# Fitting a helical minibinder to a DUF1828 protein

The starting design is a 91-residue minibinder that lays its first and third helices against a DUF1828 domain-containing protein from Xanthomonadaceae.

The target, possibly one domain of the full protein: MNHDSLAHAICGHYTAISAVSGYIESPLAFPLDGTLIGAYVLESGPGRFVVTDDGDVAFHVAAAGADITAARMKAYRSIAEEHGLSLNEDGVISVTCDDGELTGVLSQYLQAVSAIAAKGLKHRPRDEERFARIVGAALAKRYGDRLLKRAEVTGLSGHQIRFPYALDIGRERRAYVQPIAADSGVIQWKAVYEAGGKFKDLRAARQDAPVIAVLEASRDADRASGFFADTASVLIYQGGAINLDFAIAA

The starting design: MEIIKKKLERVKSIFESFYDFYLSGSDDEELLDLAEAIFDFAEEVIESDEEEVERLYERHRKAKKAARKFIFAVFNGDKSKIDKVYELLEE

In silico complex, binder last:
Amino acid sequence: MNHDSLAHAICGHYTAISAVSGYIESPLAFPLDGTLIGAYVLESGPGRFVVTDDGDVAFHVAAAGADITAARMKAYRSIAEEHGLSLNEDGVISVTCDDGELTGVLSQYLQAVSAIAAKGLKHRPRDEERFARIVGAALAKRYGDRLLKRAEVTGLSGHQIRFPYALDIGRERRAYVQPIAADSGVIQWKAVYEAGGKFKDLRAARQDAPVIAVLEASRDADRASGFFADTASVLIYQGGAINLDFAIAA
Amino acid sequence: MEIIKKKLERVKSIFESFYDFYLSGSDDEELLDLAEAIFDFAEEVIESDEEEVERLYERHRKAKKAARKFIFAVFNGDKSKIDKVYELLEE
């Protein structure tokens, strides 16, 4: 093992913005999006510094799927204040300090930002709502106007079966899409069984519309995929772009 | 500067996802127009051939602030703050 390479892996990286300001990237990353946590450091006078996120943390919390309401902002402000920082109404974390305080302030800043990011994970919508929103956004990006929300189709007993999404596949046909979330790395098996019931009801009504289960990647997604083997097309969703063409072709 | 543009590209990507999730299918023309203006401004900054890092960063900060205020207004159901977002983009 190269000890010098190990030491450099945990060092911050500095980029100058002006004669009196710069951005320092830490080795710590935001959860889920993998972006490195950093701080803007501005010299406001001789031996006087401002350390700030310039409002970046709010975007990373939103990227994790948190709805940033006023009540949740209050919780984030509490965390910042516990570390000697402020979080203003514009969502900007900052503190002013002296030269001798700068190292300690940067340490407290990184701890506060990490804690706020972790709190944002706990503020995420219920897993099923969160994942359905992620899938819907990906579908909208790829399929545009062909995406239908809150689709209904008549089941065996004449009642309406609801799917969060459907795709217009031409000739007045639709493919129905059921996102199925994971909770703490494990697929939500209640949602798997509910989806199975909906697919079975649709088949009993002699609907031959394609049905697609979109499973969130998880430790047991492969087993859940096997549950649907003969009843639905399955995509295990890893993030990023979504492609359901394999299920809706012809 | 590379990092300033890269960070704004990230903000733009997050804002695009927010738009797709929260505003897709909305009939509120004022919100849709403003969201497009924010996206276009961020894109203009990213595509700019500005050579001075400090001036690029000033525009980067403006774009981030507009996007952040817009997101907060939508999350809190408080559209009264939308005019402040337009003012940021016009400067």

Every structure and every change in binding here comes from prediction rather than measurement.

Binder residues V11, I14, A67 and I71 gather around target F59. Binder K7 lies against target Y23 and Y40, and binder Y57 against target I17 and Y40. Along helix 3, binder R61, K64, R68 and K69 face an acidic patch made of target D54, D56 and D90. From here on, residues belong to the binder unless labelled as the target's. Each mutant is built on and compared with the current lead, the best design so far.

## Helix 3 and the surface around target F59

Q: What do Y57F, F75Q and K79Q do together?

A: Y57 hydrogen-bonds to target D54, F75 rests on target D67 and I68, and K79 has no lasting contact. The mutant is predicted to be advantageous and becomes the current lead. F57 keeps target I17 and Y40 and adds target L42, while Q75 hydrogen-bonds to the backbone of target A62. A plain ring may suit the first site and an amide the second, but their contributions cannot be separated.

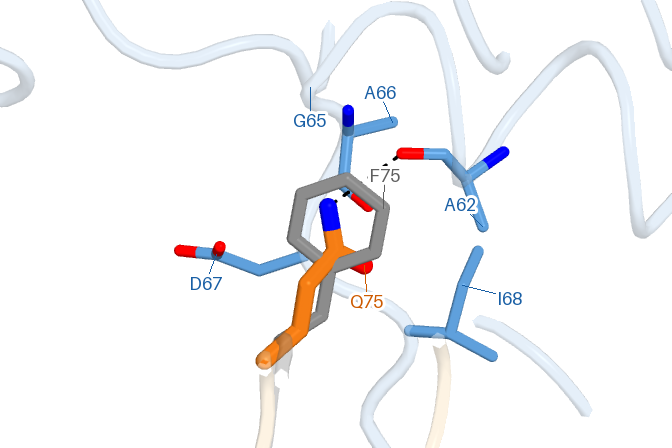
F75Q near target A62, D67 and I68, with the old side chain in gray, the new one in orange and target residues in blue. Here and below, any dashes link polar atoms that lie close in one sampled model; the text counts only contacts that most of the models share.

Q: How does helix 1 take I14V and F18I?

A: I14 sits against target F59, and F18 grazes target A63. This pair is predicted to be severely damaging. V14 still reaches target F59 and adds target A63, but I18 has no stable partner. Losing the ring at position 18 may be the cost, although both side chains shrink at once.

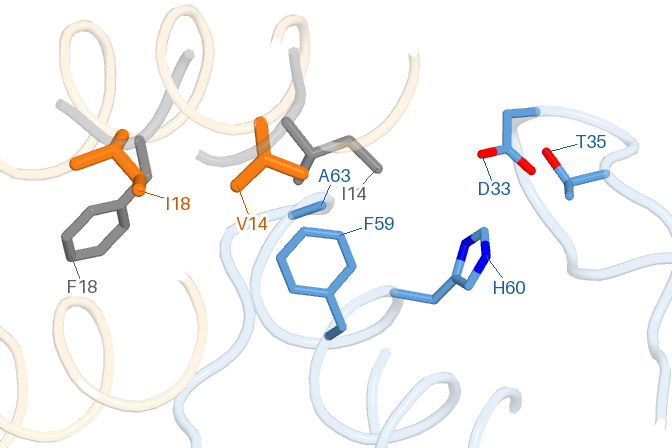
I14V and F18I beside target F59, H60 and A63.

Q: What about F18L with R68H?

A: F18 has only its light touch on target A63, whereas R68 lies across target G55 and F59 and hydrogen-bonds to the backbones of target D54 and D90. The predicted effect is very damaging. L18 meets target A62, and H68 keeps the bond to target D90 but loses the one to target D54. Histidine is probably too short to span both, though F18L may share the blame.

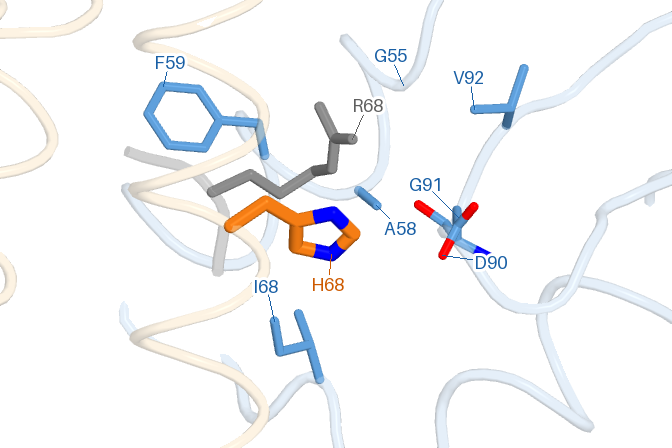
R68H among target A58, F59 and D90.

Q: How do D27E and R68Q fare?

A: D27, in a loop, brushes target K141, while R68 links the two stretches of target backbone. These replacements are also predicted to be highly damaging. E27 settles against target K141, and Q68 touches target F59 but retains only the bond to target D90. Glutamine can donate hydrogen bonds, yet it lacks the reach and positive charge that likely suit arginine to this acidic patch.

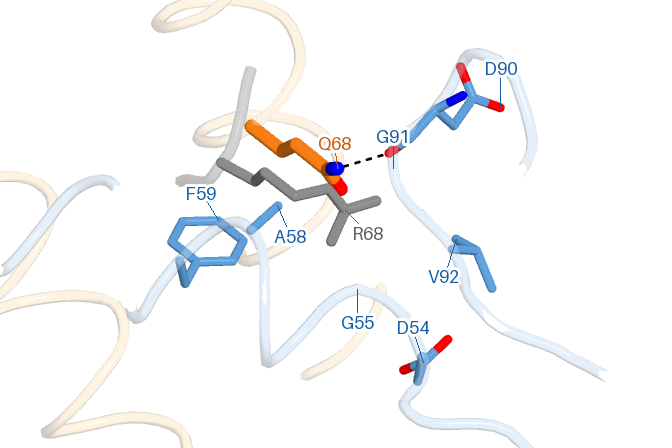
R68Q with target D54, F59 and D90.

Q: What happens with V11Y and F57Y?

A: V11 touches target F59, and F57 nestles among target I17, Y40 and L42. The combination is predicted to be damaging. Y11 adds a hydrogen bond to target D56, and Y57 regains its bond to target D54 while giving up target I17 and L42. New hydrogen bonds need not help, since polar groups must shed water to form them. Here they may fail to repay the lost hydrophobic packing.

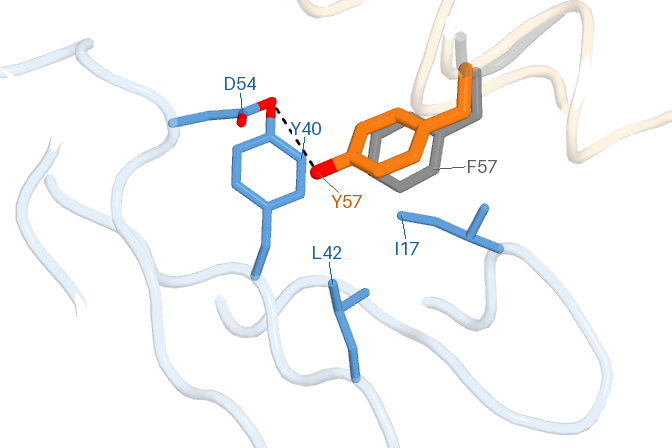
F57Y among target I17, Y40, L42 and D54.

## Helix 1 and its neighboring loops

Q: What follows from R10Y and D27W?

A: R10 hydrogen-bonds to target T35 and the backbone of target D33, and D27 skims target K141. The mutant is predicted to be tolerated, with no real change, so the current lead stays. The binder shifts, Y10 hydrogen-bonds to target D33 and H60, and W27 finds no consistent partner. One set of polar contacts apparently substitutes for another.

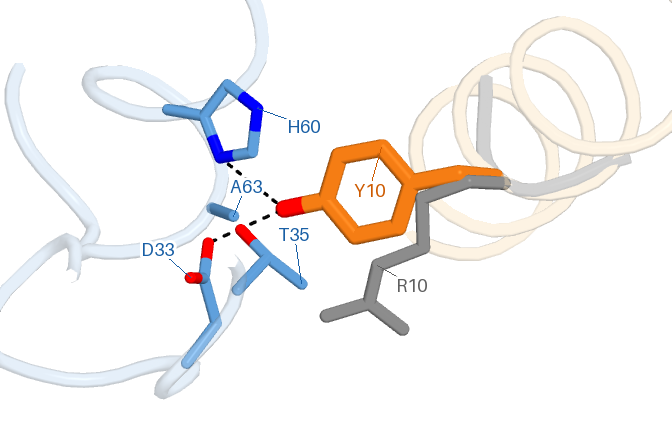
R10Y near target D33, T35 and H60.

Q: Do M1L, D27N and E29D make a difference?

A: Of the three original residues, only D27 reaches the target, and only faintly. In the prediction, the trio is damaging. None of the new side chains holds a contact, and the only addition elsewhere is R10 leaning on target D33. The contacts do not explain this result.

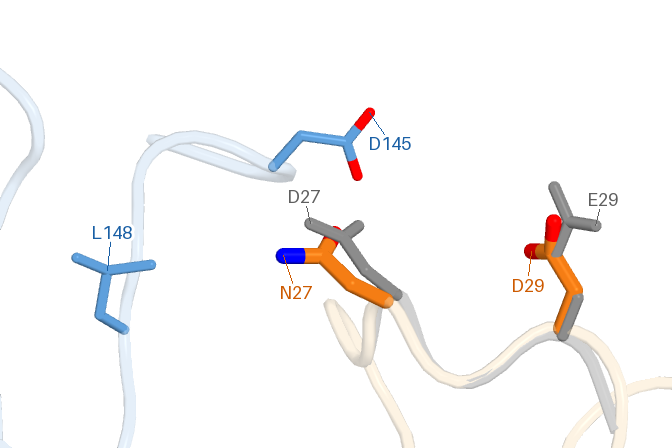
D27N and E29D, shown with target D145 and L148.

## The target's strands and acidic patch

Q: Where do K7L and V53P take the design?

A: K7 lies on target Y23 and hydrogen-bonds to it, while V53 touches target I17 and S18. The pair is predicted to be advantageous, and both replacements join the current lead. L7 fits against target Y23 and Y40, P53 keeps target S18, and F57 picks up target S21. Leucine plausibly suits two aromatic neighbors better than a charged lysine does, although the proline may contribute too.

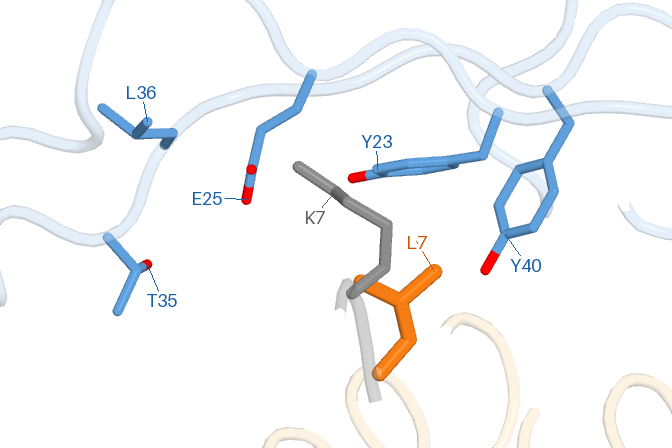
K7L beside target Y23, E25 and Y40.

Q: What is the effect of F18H, K64R and R68H?

A: F18 now rests on target A63, K64 forms salt bridges with target D54 and D56, and R68 holds its backbone bonds. Together the replacements are predicted to be severely damaging. H18 keeps its neighbor, but R64 loses the salt bridges and H68 again lets go of target D54. A weaker polar network is the likely cause. Even swapping one positive residue for another need not preserve the geometry of an ion pair.

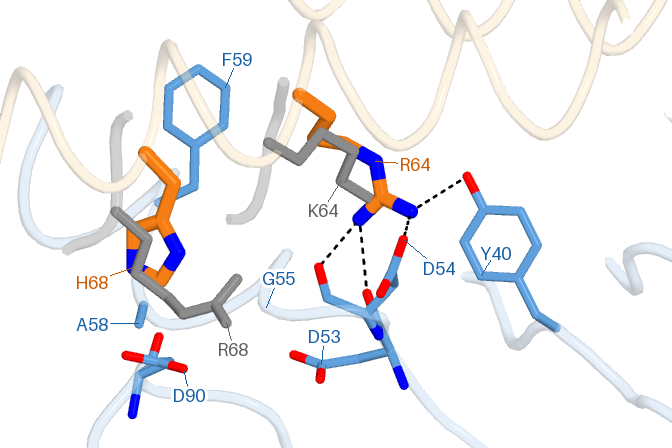
R68H and K64R near target Y40, D54, F59 and D90.

Q: How does the N-terminal end respond to M1L and I3T?

A: M1 just reaches target A16, while I3 covers target T15 and Y23. The prediction is a strongly damaging one. L1 has no lasting contact, and T3 keeps target T15 but loses target Y23. Smaller and more polar than isoleucine, threonine probably covers that ring poorly. M1L has also appeared in an earlier damaging mutant, however, so it cannot be cleared.

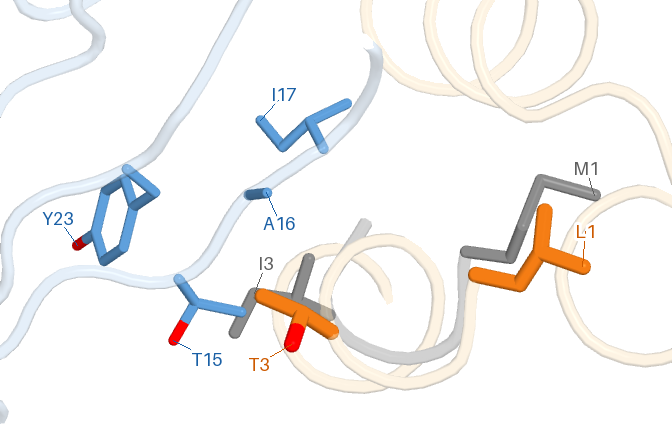
I3T and M1L beside target T15, A16 and Y23.

Q: What comes of I14V, S17N and E54D?

A: I14 touches target F59 and H60, S17 has no regular partner, and E54 lies against target S18. All three together are predicted to be tolerated, leaving the current lead in place. V14 keeps only target F59, N17 stays free, and binder D54 hydrogen-bonds to target S18. Since valine is acceptable here, F18I becomes the likelier culprit in the earlier I14V and F18I mutant.

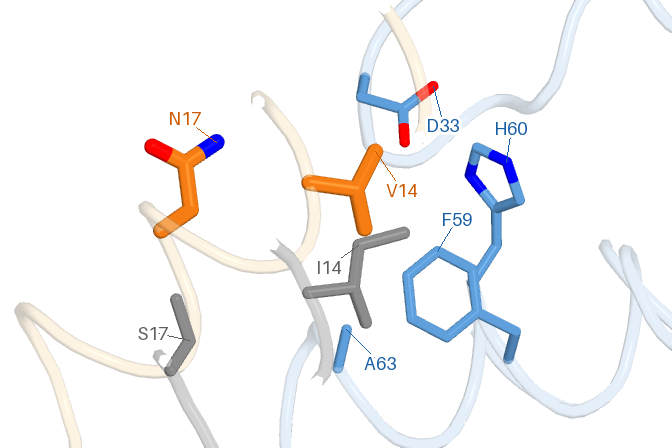
I14V and S17N with target F59, H60 and A63.

Q: And S24T with N76T?

A: Both positions are on the fringe, with S24 grazing target A137 and N76 grazing target I68. Predicted binding is essentially unchanged, and the pair is not carried forward. T24 keeps the same faint contact, while T76 has none that persists. Neither position seems to bear much load.

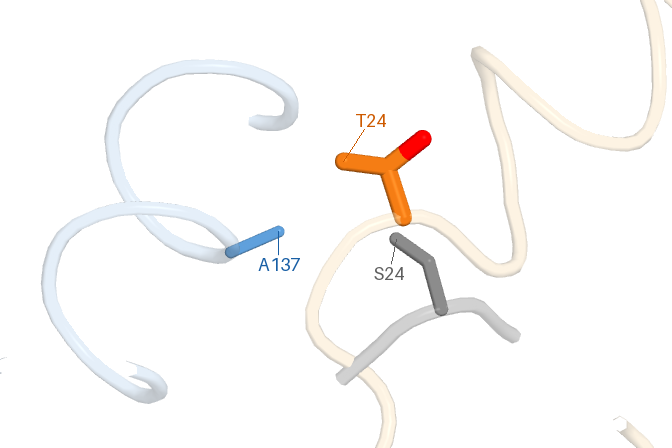
S24T next to target A137.

Q: How do L7M and F57I compare with the current lead?

A: L7 lies on target Y23 and Y40, and F57 spreads over target I17, S21, Y40 and L42. This mutant is predicted to be very damaging. M7 retains both tyrosines, but I57 reaches only target I17. That points to position 57, where a compact branched side chain probably cannot cover the surface that a flat ring does.

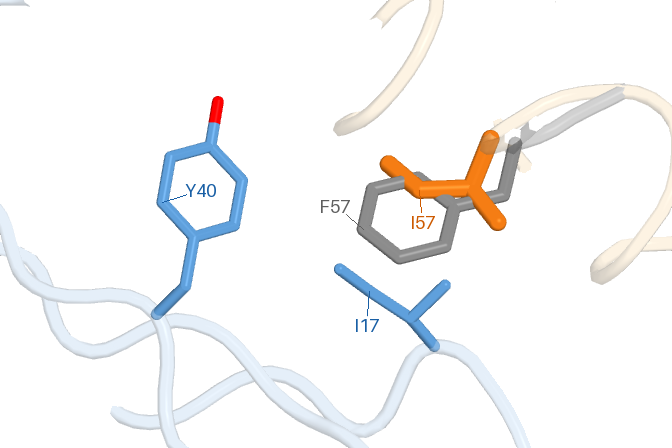
F57I beside target I17 and Y40.

Q: What do L7F and R68D bring?

A: L7 has its two target tyrosines, and R68 bridges the backbones of target D54 and D90. The result is predicted to be severely damaging. The binder changes position, F7 adds target I17, and D68 loses the backbone bonds, merely skimming target A58, F59 and A62. A short, negative side chain is likely repelled by this acidic patch, though the bulkier F7 could also drive the shift.

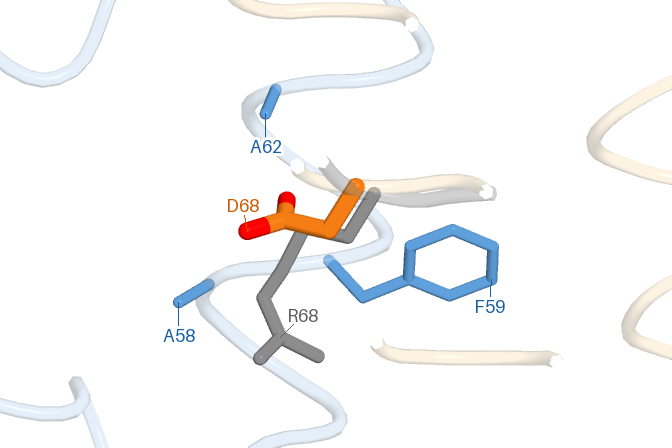
R68D near target A58, F59 and A62.

## Along the target helix from F59 to A63

Q: How does the design respond to F18Y and L23I?

A: F18 sits on target A63, and L23 has no steady partner on the target. These replacements are predicted to be advantageous, making this mutant the current lead. Y18 stays on target A63, and I23 remains out of contact. Tyrosine preserves the six-membered ring and adds a hydroxyl that might suit a partly exposed site, but the contacts do not account for the gain.

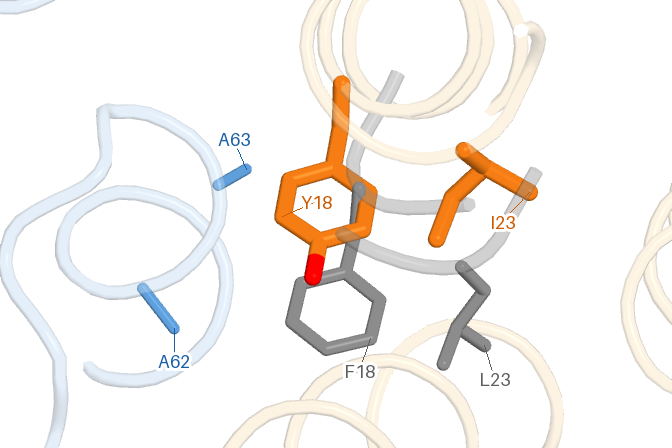
F18Y and L23I, shown with target A62 and A63.

Q: What do I14V and E54D do in this background?

A: I14 contacts target F59 and H60, while E54 lightly brushes target S18 and V20. The pair is predicted to be tolerated, with no clear gain, and is not kept. Once more V14 loses target H60 and binder D54 hydrogen-bonds to target S18. The two effects may cancel, or both may be small.

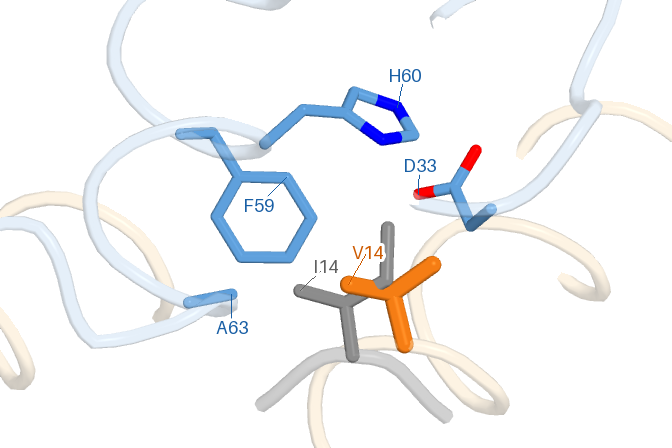
I14V near target F59, H60 and A63.

## What this target wants from a binder

The best design carries K7L, F18Y, L23I, V53P, Y57F, F75Q and K79Q. It is predicted to bind far better than the starting design, and its interface is modelled with confidence.

Its sequence: MEIIKKLLERVKSIFESYYDFYISGSDDEELLDLAEAIFDFAEEVIESDEEEPERLFERHRKAKKAARKFIFAVQNGDQSKIDKVYELLEE

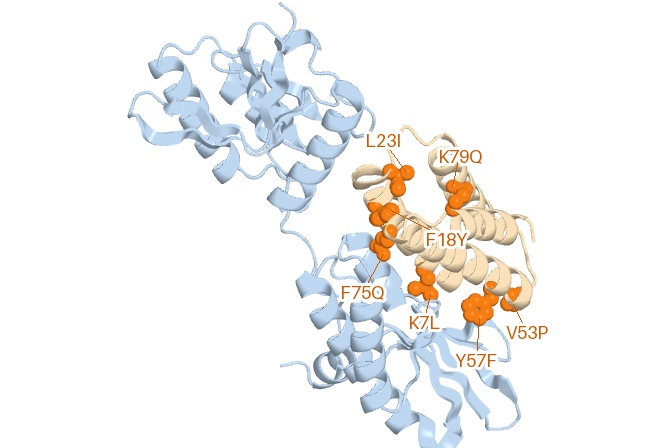
The whole final complex, with the target in pale blue, the binder in pale orange and side chains that differ from the start as orange spheres.

On the target's strands, the predictions favor hydrophobic cover: isoleucine at binder position 3, leucine at 7 against target Y23 and Y40, and phenylalanine at 57 across target I17, Y40 and L42. Around target F59 they favor a nonpolar cluster of binder V11, I14, F15, A67 and I71, with valine acceptable at 14. Further along, the preferred design places tyrosine at 18 over target A63, and glutamine at 75, where it hydrogen-bonds to target D67 and the backbones of target A62 and I68.

At the acidic patch, the predictions favor long, positive side chains. R61, K64 and K69 supply salt bridges, and R68 ties together the backbones of target D54 and D90. Every mutant that replaces R68 is predicted to be severely damaging.

The choices to avoid are shorter or acidic residues at 68, isoleucine at 57 or 18, and threonine at 3. Positions 10, 17, 24, 54 and 76 appear more forgiving. Because every mutant combines replacements, these single-position preferences remain inferences, with the strongest support for arginine at 68.